Biochemist: Our target is the bacterial transcriptional repressor SdpR: MTLKQRTAVFKALGHPARLRIVEALDGGERCVQDLVQIAGLGWSTVSRHLSVLKQAGVLDDEKRGQQVFYRVKLPCLSELTRCLDRPSSRRSSCGTEGCSTGRRRD

The starting design is a 90-residue minibinder: QMLVNLGERFVDVTFRDGIFTLKIYTADEDEGEIIEASSASEAERIIIRTFRASPENRENVDVMPAPGSPEPIRALARAAARRLARLRAQ

The two are predicted to dock like this:
């Protein structure tokens, strides 16, 4: 993957709706109708964001009869999201006080 | 309702009360040029004009009518798809 391609991936992920869609696909592929329901957005809005993610190489699609299914092409994205959610929470959350139940000796 | 991906731009088409409303924008814009068309022929011409003005990323061109779209939208989708396919082959 070139630097230009890597940059395009990050630019495509830099939108709340597109992150939500990628997270919804973490458990496996979904059709457009499912993604509309999950995202709580209009059909054209979801379809536009899916097109952007596909063009950037984040997603693949496959036609199955009358439906189009999308899947994540870059399996490492869920690890990135997890890292953002818990950068140093263990050191911050229970280190000193306030956690009266967290003390083994208390 | 129908979404047309023209590469650089998208066209969102709705049909209500005999009028096609076309919103033309890029991927990240929430606002765009809004054009009304009183016929499918006029709507098609606007889509093609937008395509001709949008030279980048034409390999991504796609016409996507929403499930359950009214017949005027589906007819426009078929006409636009045929014409866009011909123009892309050039």
């Amino acid at each position: 993957m070139t630097l230009k391609q890597r940059t395009a991936v990050f630019k495509a992920l830099g939108h709340p709706a597109r992150l939500r869609i990628v997270e919804a696909l973490d458990g496996g592929e979904r059709c457009v109708q499912d993604l509309v329901q999950i995202a709580g957005l209009g059909w054209s809005t979801v379809s536009r964001h899916l097109s952007v993610l596909k063009q950037a190489g984040v997603l693949d699609d496959e036609k199955r009869g009358q439906q189009v299914f999308y899947r994540v092409k870059l399996p490492c994205l869920s690890e990135l999201t997890r890292c953002l959610d818990r950068p140093s929470s263990r050191r911050s959350s229970c280190g000193t006080e306030g956690c009266s139940t967290g003390r083994r000796r208390d | 309702q129908m979404l047309v991906n023209l590469g650089e731009r998208f066209v969102d088409v709705t049909f209500r009360d005999g009028i096609f409303t076309l919103k033309i924008y890029t991927a990240d814009e929430d606002e765009g040029e809004i054009i009304e068309a009183s016929s499918a022929s006029e709507a098609e011409r606007i889509i093609i004009r937008t395509f001709r003005a949008s030279p980048e990323n034409r390999e991504n061109v796609d016409v996507m009518p929403a499930p359950g779209s009214p017949e005027p939208i589906r007819a426009l989708a078929r006409a636009a798809a045929r014409r866009l396919a011909r123009l892309r082959a050039q």

How does it sit on the target?

Structural biologist: It has no reliable placement. All structures and outcomes here are computed predictions, not laboratory measurements. Each mutant is compared with the template, the best design so far, and its substitutions carry forward only if it does better.

Biochemist: Is A27E with M64Y good or bad for binding?

Structural biologist: Bad, by prediction. The binder gains an acid in a loop and an aromatic ring on strand 5, but neither version docks convincingly, so contacts cannot explain why.

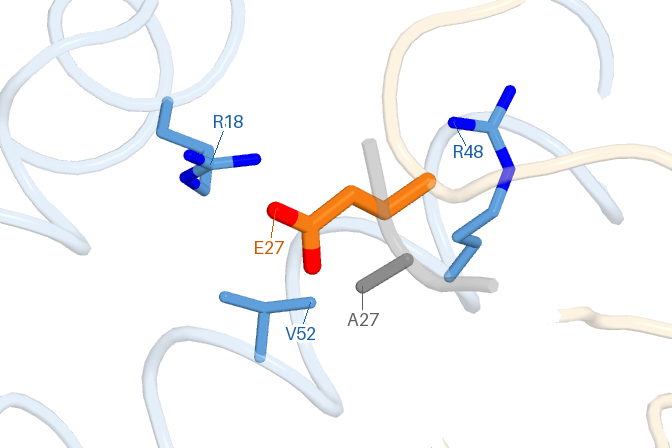
A27E near target Arg18, Arg48 and Val52, with the old side chain gray, the new one orange and target residues blue. The close-ups each come from a single predicted structure, whose polar contacts are dashed; only those that persist from model to model count as bonds in the text.

Biochemist: In deciding what to keep, should we expect F10I to bind worse than the template?

Structural biologist: Yes, it is predicted to. A branched aliphatic side chain replaces the flat ring on the binder's strand 2, and the placement remains uncertain.

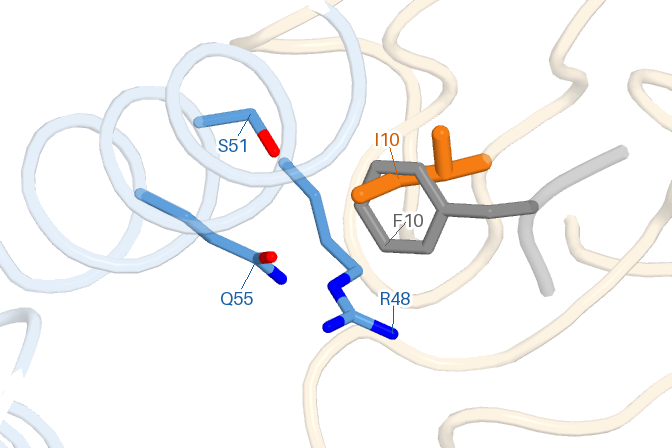
F10I with target Arg48, Ser51 and Gln55.

Biochemist: Is the mutant with L3Y and E29R a poorer binder?

Structural biologist: Yes, poorer as modelled. It enlarges a side chain on strand 1 and reverses a loop charge, without settling onto the target.

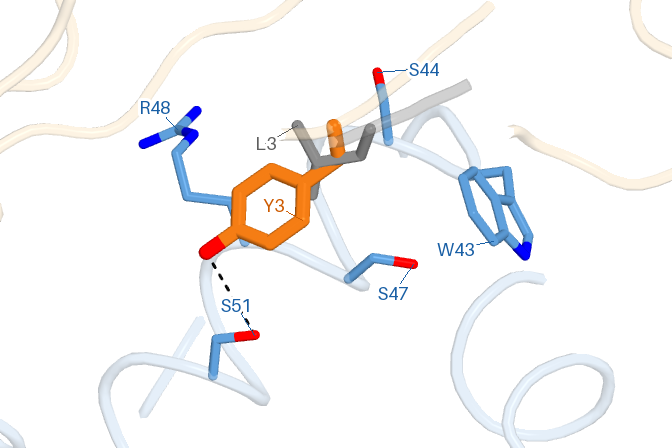
L3Y with target Trp43, Ser47 and Arg48.

Biochemist: Good or bad for binding: F10L with D28Y?

Structural biologist: Predicted to be bad. The binder loses its Phe10 ring and a loop acid. With no dependable pose, I cannot separate their effects.

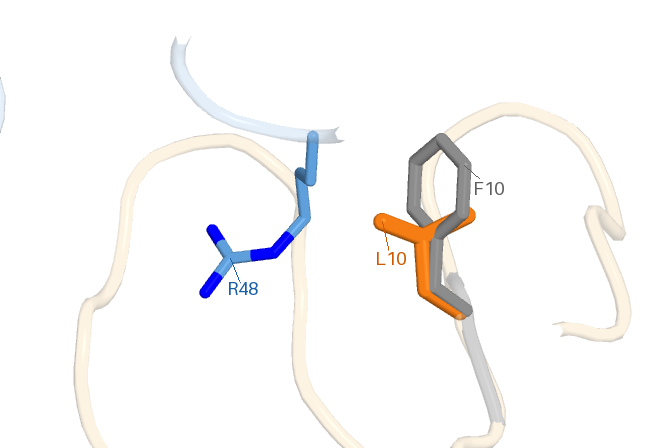
F10L near target Arg48, with the old binder laid onto the new pose.

Biochemist: Should D12N with A27L bind worse than the template?

Structural biologist: Yes, worse in the prediction. Neutralizing the binder's Asp12 on strand 2 and enlarging its loop residue Ala27 leaves the docking unresolved.

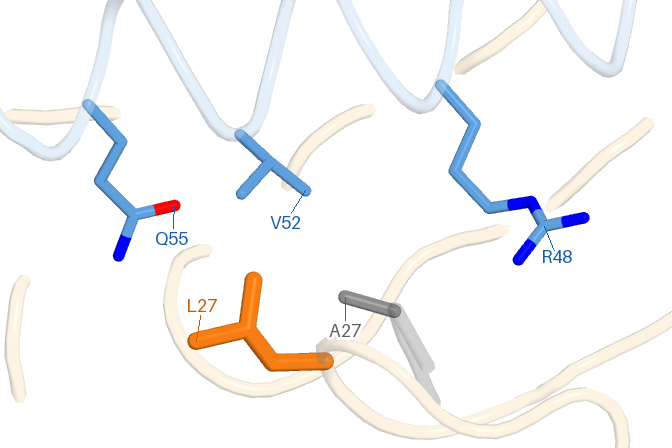
A27L with target Arg48, Val52 and Gln55.

Biochemist: Does N5H make a poorer binder?

Structural biologist: No, a predicted equivalent. The binder does find a pose, with His5 on strand 1 hydrogen-bonding to target Ser51 and resting against Ser51 and Gln55. That brings no clear advantage, so Asn5 stays.

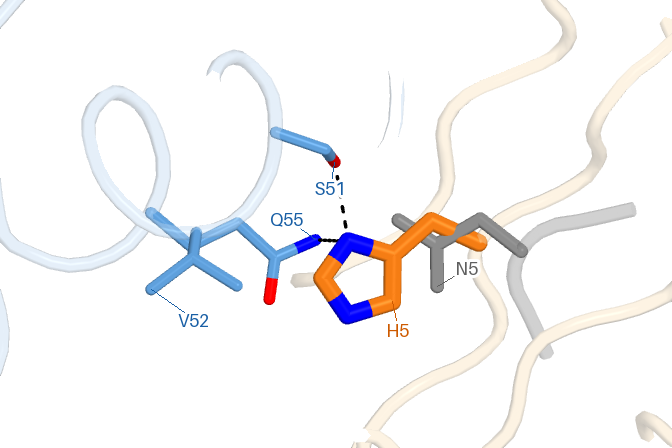
N5H with target Ser51, Val52 and Gln55.

Biochemist: Are M2W and G7S together good or bad?

Structural biologist: Bad for predicted binding. The binder's strand 1 gains a bulky ring and a loop loses a flexible glycine, but no defined interface emerges to explain the result.

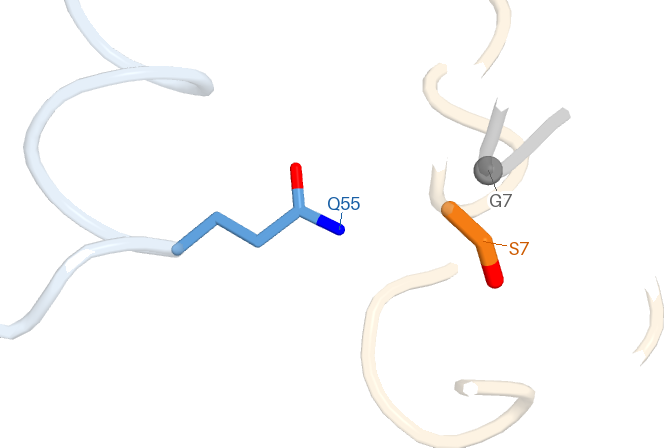
G7S with target Gln55.

Biochemist: Would you expect N60Y with D62E to bind worse than the template?

Structural biologist: No, it is predicted to bind better, and it becomes the template. The previously unplaced binder now sits against a target helix. Its loop residue Tyr60 leans on target Gln55, while Glu62 on strand 5 hydrogen-bonds to target Ser51 and forms a salt bridge with Lys54, despite the target's Asp61 nearby. Longer side chains plausibly supply the reach, though neither substitution earns the credit alone.

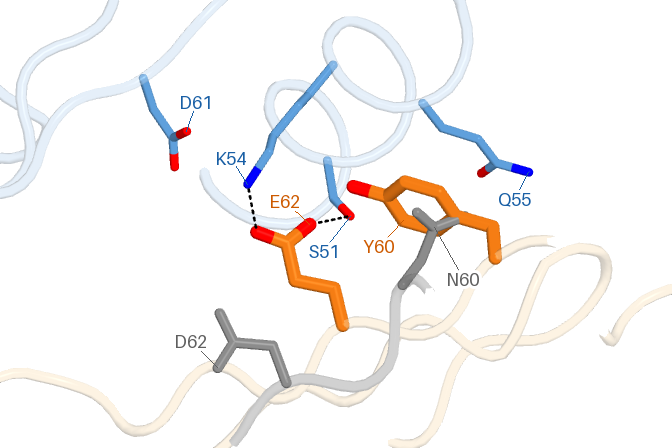
N60Y and D62E with target Ser51, Lys54, Gln55 and Asp61.

Biochemist: Is the Y60N and M64Q mutant a poorer binder?

Structural biologist: Yes, computed to be poorer. Binder Asn60 still meets target Gln55, even adding a hydrogen bond, but Gln64 only grazes target Ser51, where Met64 packs. The binder's Asn5 also loses target Ser51, and its Asp30 loses a salt bridge to target Arg48.

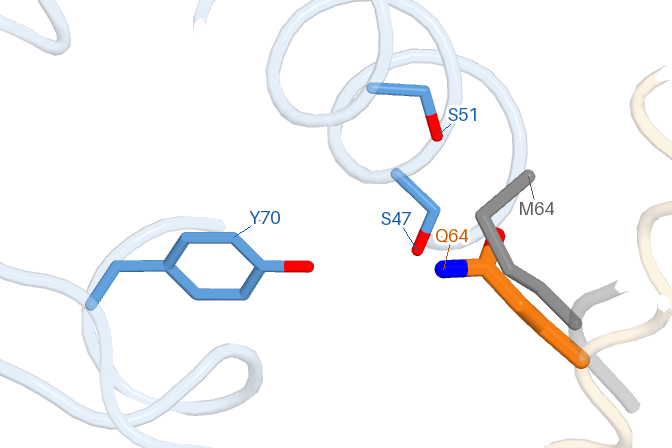
M64Q with target Ser47, Ser51 and Tyr70.

Biochemist: Good or bad: Q1L with Y60R?

Structural biologist: Very bad, as predicted. In the template, Gln1 lies against target Trp43 and Tyr60 against target Gln55; the mutant has no settled pose. Arginine might be unwelcome near the target's Lys54, but either substitution could be responsible.

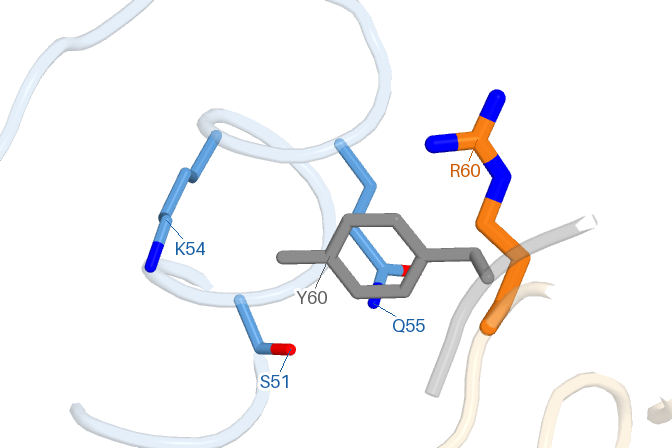
Y60R with target Ser51, Lys54 and Gln55.

Biochemist: Should F10H bind worse than the template?

Structural biologist: Yes, far worse by prediction. Binder Phe10 nestles against target Arg48, Ser51 and Val52, and with histidine the docking becomes uncertain. A smaller, more polar ring probably suits valine and arginine's hydrocarbon stem less well.

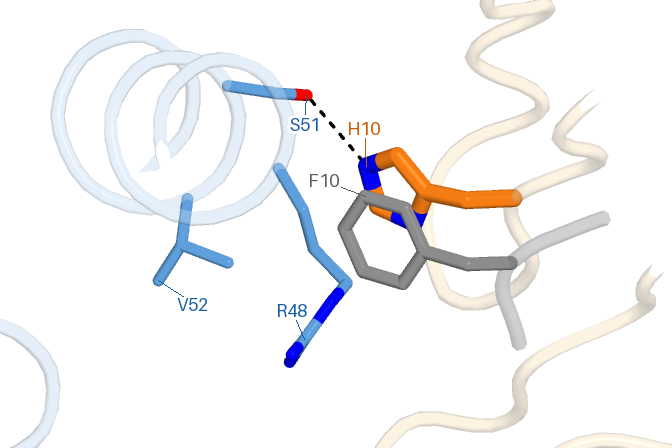
F10H with target Arg48, Ser51 and Val52.

Biochemist: Do L3W and E62Q make a poorer binder?

Structural biologist: Yes, a much poorer one as modelled, with no reliable pose. Binder Leu3 fits against target Trp43, Ser47 and Arg48, where tryptophan may be too large. Glutamine also lacks the charge that pairs binder Glu62 with target Lys54. Either could matter.

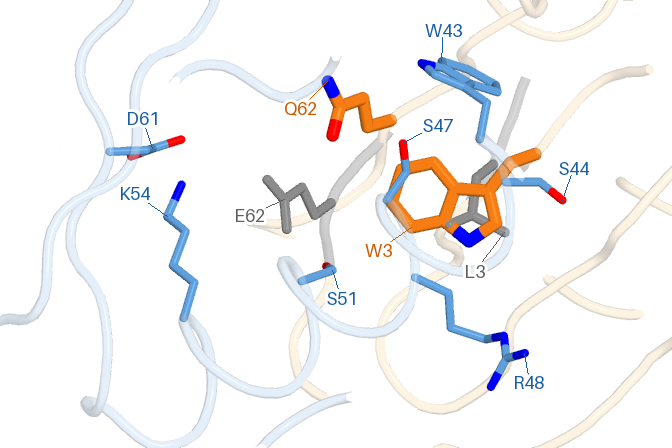
L3W and E62Q with target Trp43, Ser47, Arg48, Ser51 and Lys54.

Biochemist: Is M64Q alone good or bad?

Structural biologist: Bad for computed binding. The binder trades Met64's packing against target Ser51 for a hydrogen bond to target Tyr70. Nonpolar contact seems worth more here than that polar link.

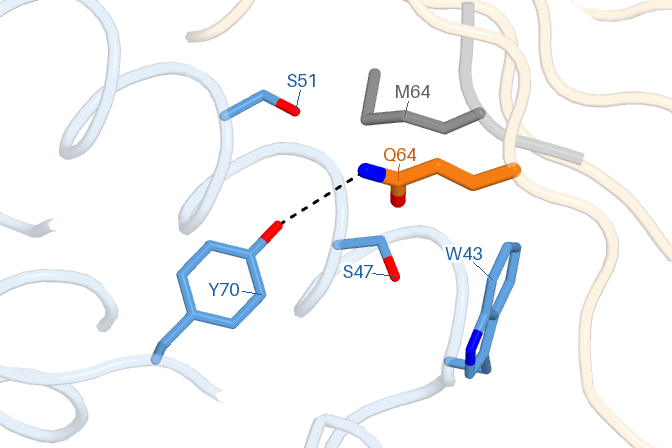
M64Q with target Trp43, Ser51 and Tyr70.

Biochemist: Should we expect F10Q to bind worse than the template?

Structural biologist: Yes, the prediction is worse. Binder Gln10 still touches target Arg48 and hydrogen-bonds to its backbone, but gives up Ser51 and Val52. Elsewhere, new hydrogen bonds reach target His15, Lys54 and Gln55, while binder Asn5 loses contacts and Asp30 loses its salt bridge. The additions apparently cannot cover the losses.

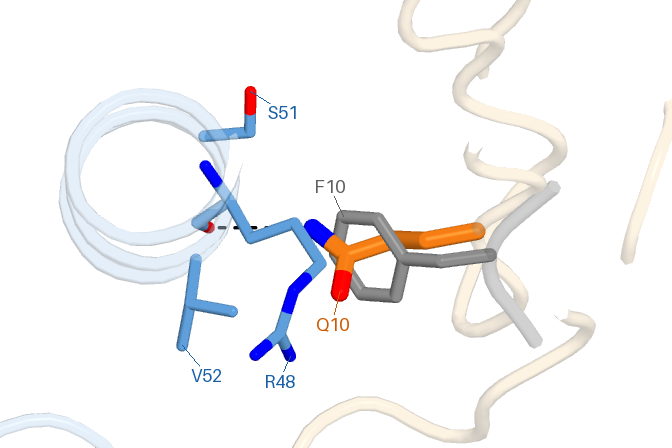
F10Q with target Arg48, Ser51 and Val52.

Biochemist: Is the M64F mutant a poorer binder?

Structural biologist: Yes, predicted to be far poorer. Binder Met64's contact with target Ser51 gives way to an uncertain placement. Since glutamine also fares worse, this site may need a side chain that is both nonpolar and flexible.

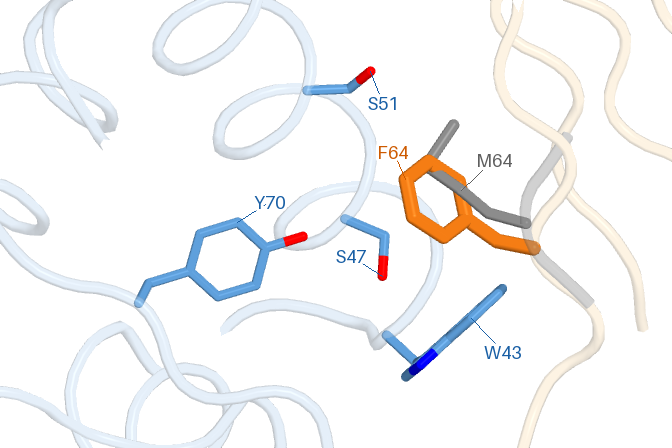
M64F with target Trp43, Ser51 and Tyr70.

Biochemist: Good or bad for binding: Y25L?

Structural biologist: Good, by prediction, and Leu25 joins the template. Both side chains, on the binder's strand 3, press against target Arg48. Binder Asp28 gains contact with target His15, while Asn5 stops packing against target Ser51. The smaller leucine may let the neighboring loop settle.

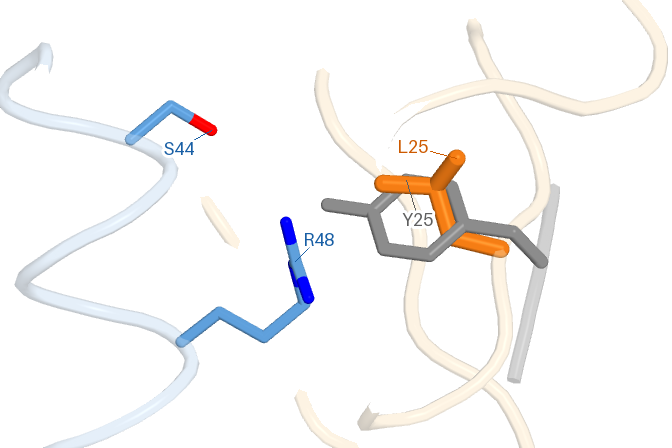
Y25L with target Ser44 and Arg48.

Biochemist: Should L25S with E62F bind worse than the template?

Structural biologist: Yes, much worse as computed. Binder Ser25 scarcely reaches target Arg48. Phe62 touches target Ser51 but forfeits glutamate's hydrogen bond there and its salt bridge to Lys54, and binder Met64 shifts from target Ser51 to Ser47. Lost packing and lost charge pairing may both contribute.

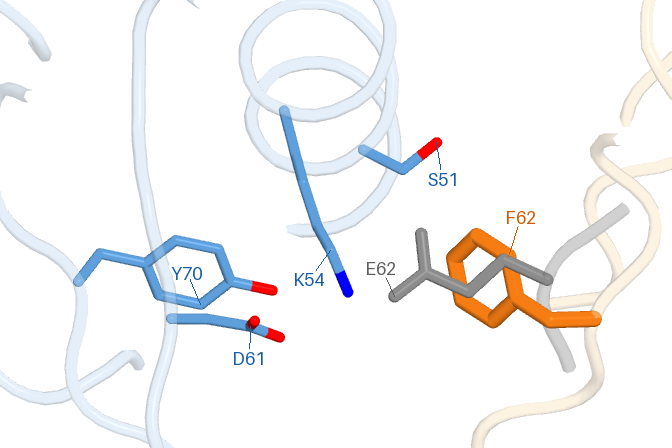
E62F with target Ser51, Lys54, Asp61 and Tyr70.

Biochemist: Does A27L alone make a poorer binder?

Structural biologist: Yes, far poorer in the prediction. Binder Leu27 keeps alanine's backbone hydrogen bond to target Arg48 and adds contact with Val52. Binder Asn5 and Met64 also gain packing, but Asp28 no longer rests on target His15. The bulk may displace the loop, though the contacts hardly explain so large a drop.

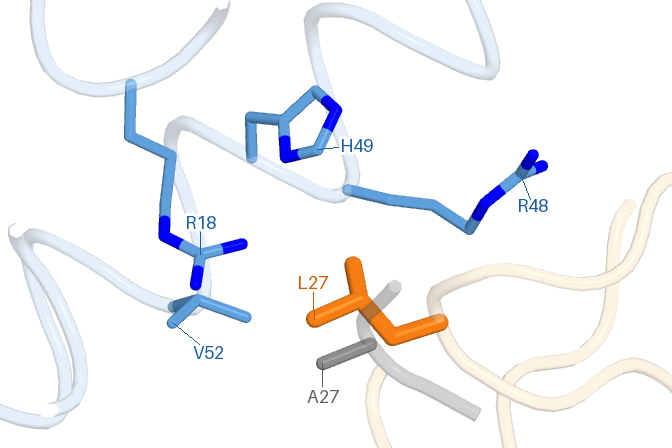
A27L with target Arg18, Arg48, His49 and Val52.

Biochemist: Is T26D with N57G good or bad?

Structural biologist: Good for predicted binding, so both are kept. Binder loop residue 26 only brushes target Arg48 before and after, and residue 57, in helix 2, makes no steady target contact. The backbone of binder Gly7 gains a hydrogen bond to target Gln55. An acid near arginine might help, but direct contacts credit neither substitution.

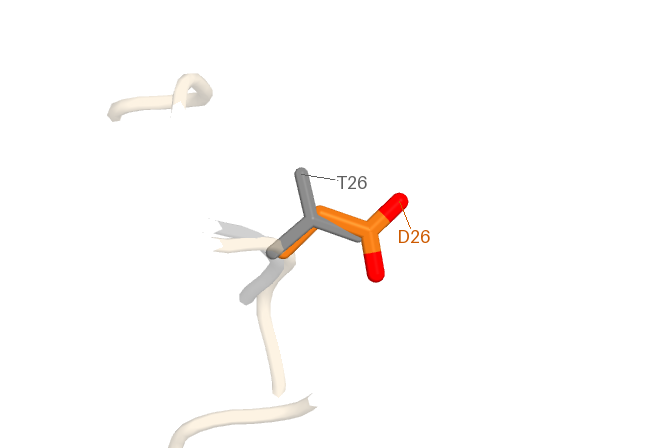
T26D, with no target residue close enough to be drawn.

Biochemist: Which design is best overall?

Structural biologist: The one carrying Y25L, T26D, N57G, N60Y and D62E. It has a confidently modelled interface and is predicted to bind far better than the start: QMLVNLGERFVDVTFRDGIFTLKILDADEDEGEIIEASSASEAERIIIRTFRASPEGREYVEVMPAPGSPEPIRALARAAARRLARLRAQ

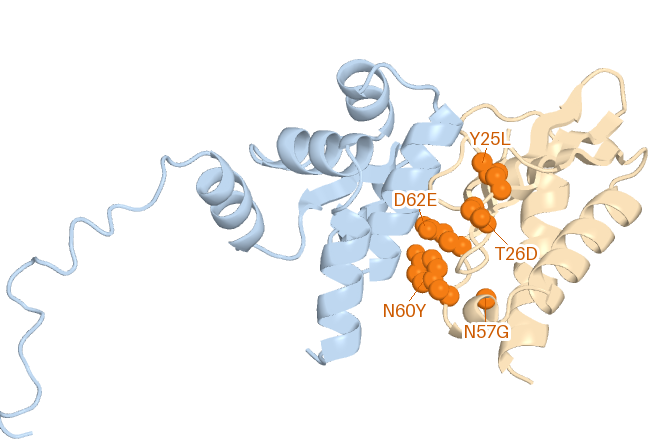
The final complex, with the target pale blue, the binder pale orange and side chains that differ from the start as orange spheres.

Biochemist: What does this target want from a binder?

Structural biologist: The predictions favor covering the target helix from Trp43 to Gln55 with well-fitted, largely nonpolar side chains. The binder places Leu3 against target Trp43, Ser47 and Arg48; Phe10 against Arg48, Ser51 and Val52; Leu25 against Arg48; Met64 against Ser51; and Tyr60 against Gln55. Single substitutions support phenylalanine at 10, leucine over tyrosine at 25, a small residue at 27 and methionine at 64.

Around that patch, the favored design pairs binder acids Asp28, Asp30 and Glu62 with target Arg18, Arg48 and Lys54, respectively. Its Asn5 hydrogen-bonds to target Ser51 and Gln55, its Asp12 to Ser44, and its backbone at 27 and 29 to Arg48.

The predictions disfavor polar or aliphatic replacements for binder Phe10, glutamine or a rigid ring at 64, and leucine's bulk at 27. On weaker evidence from paired substitutions, they also disfavor aromatics at 3 and losing Tyr60 or Glu62. Throughout, fit appears to matter more than simply adding contacts.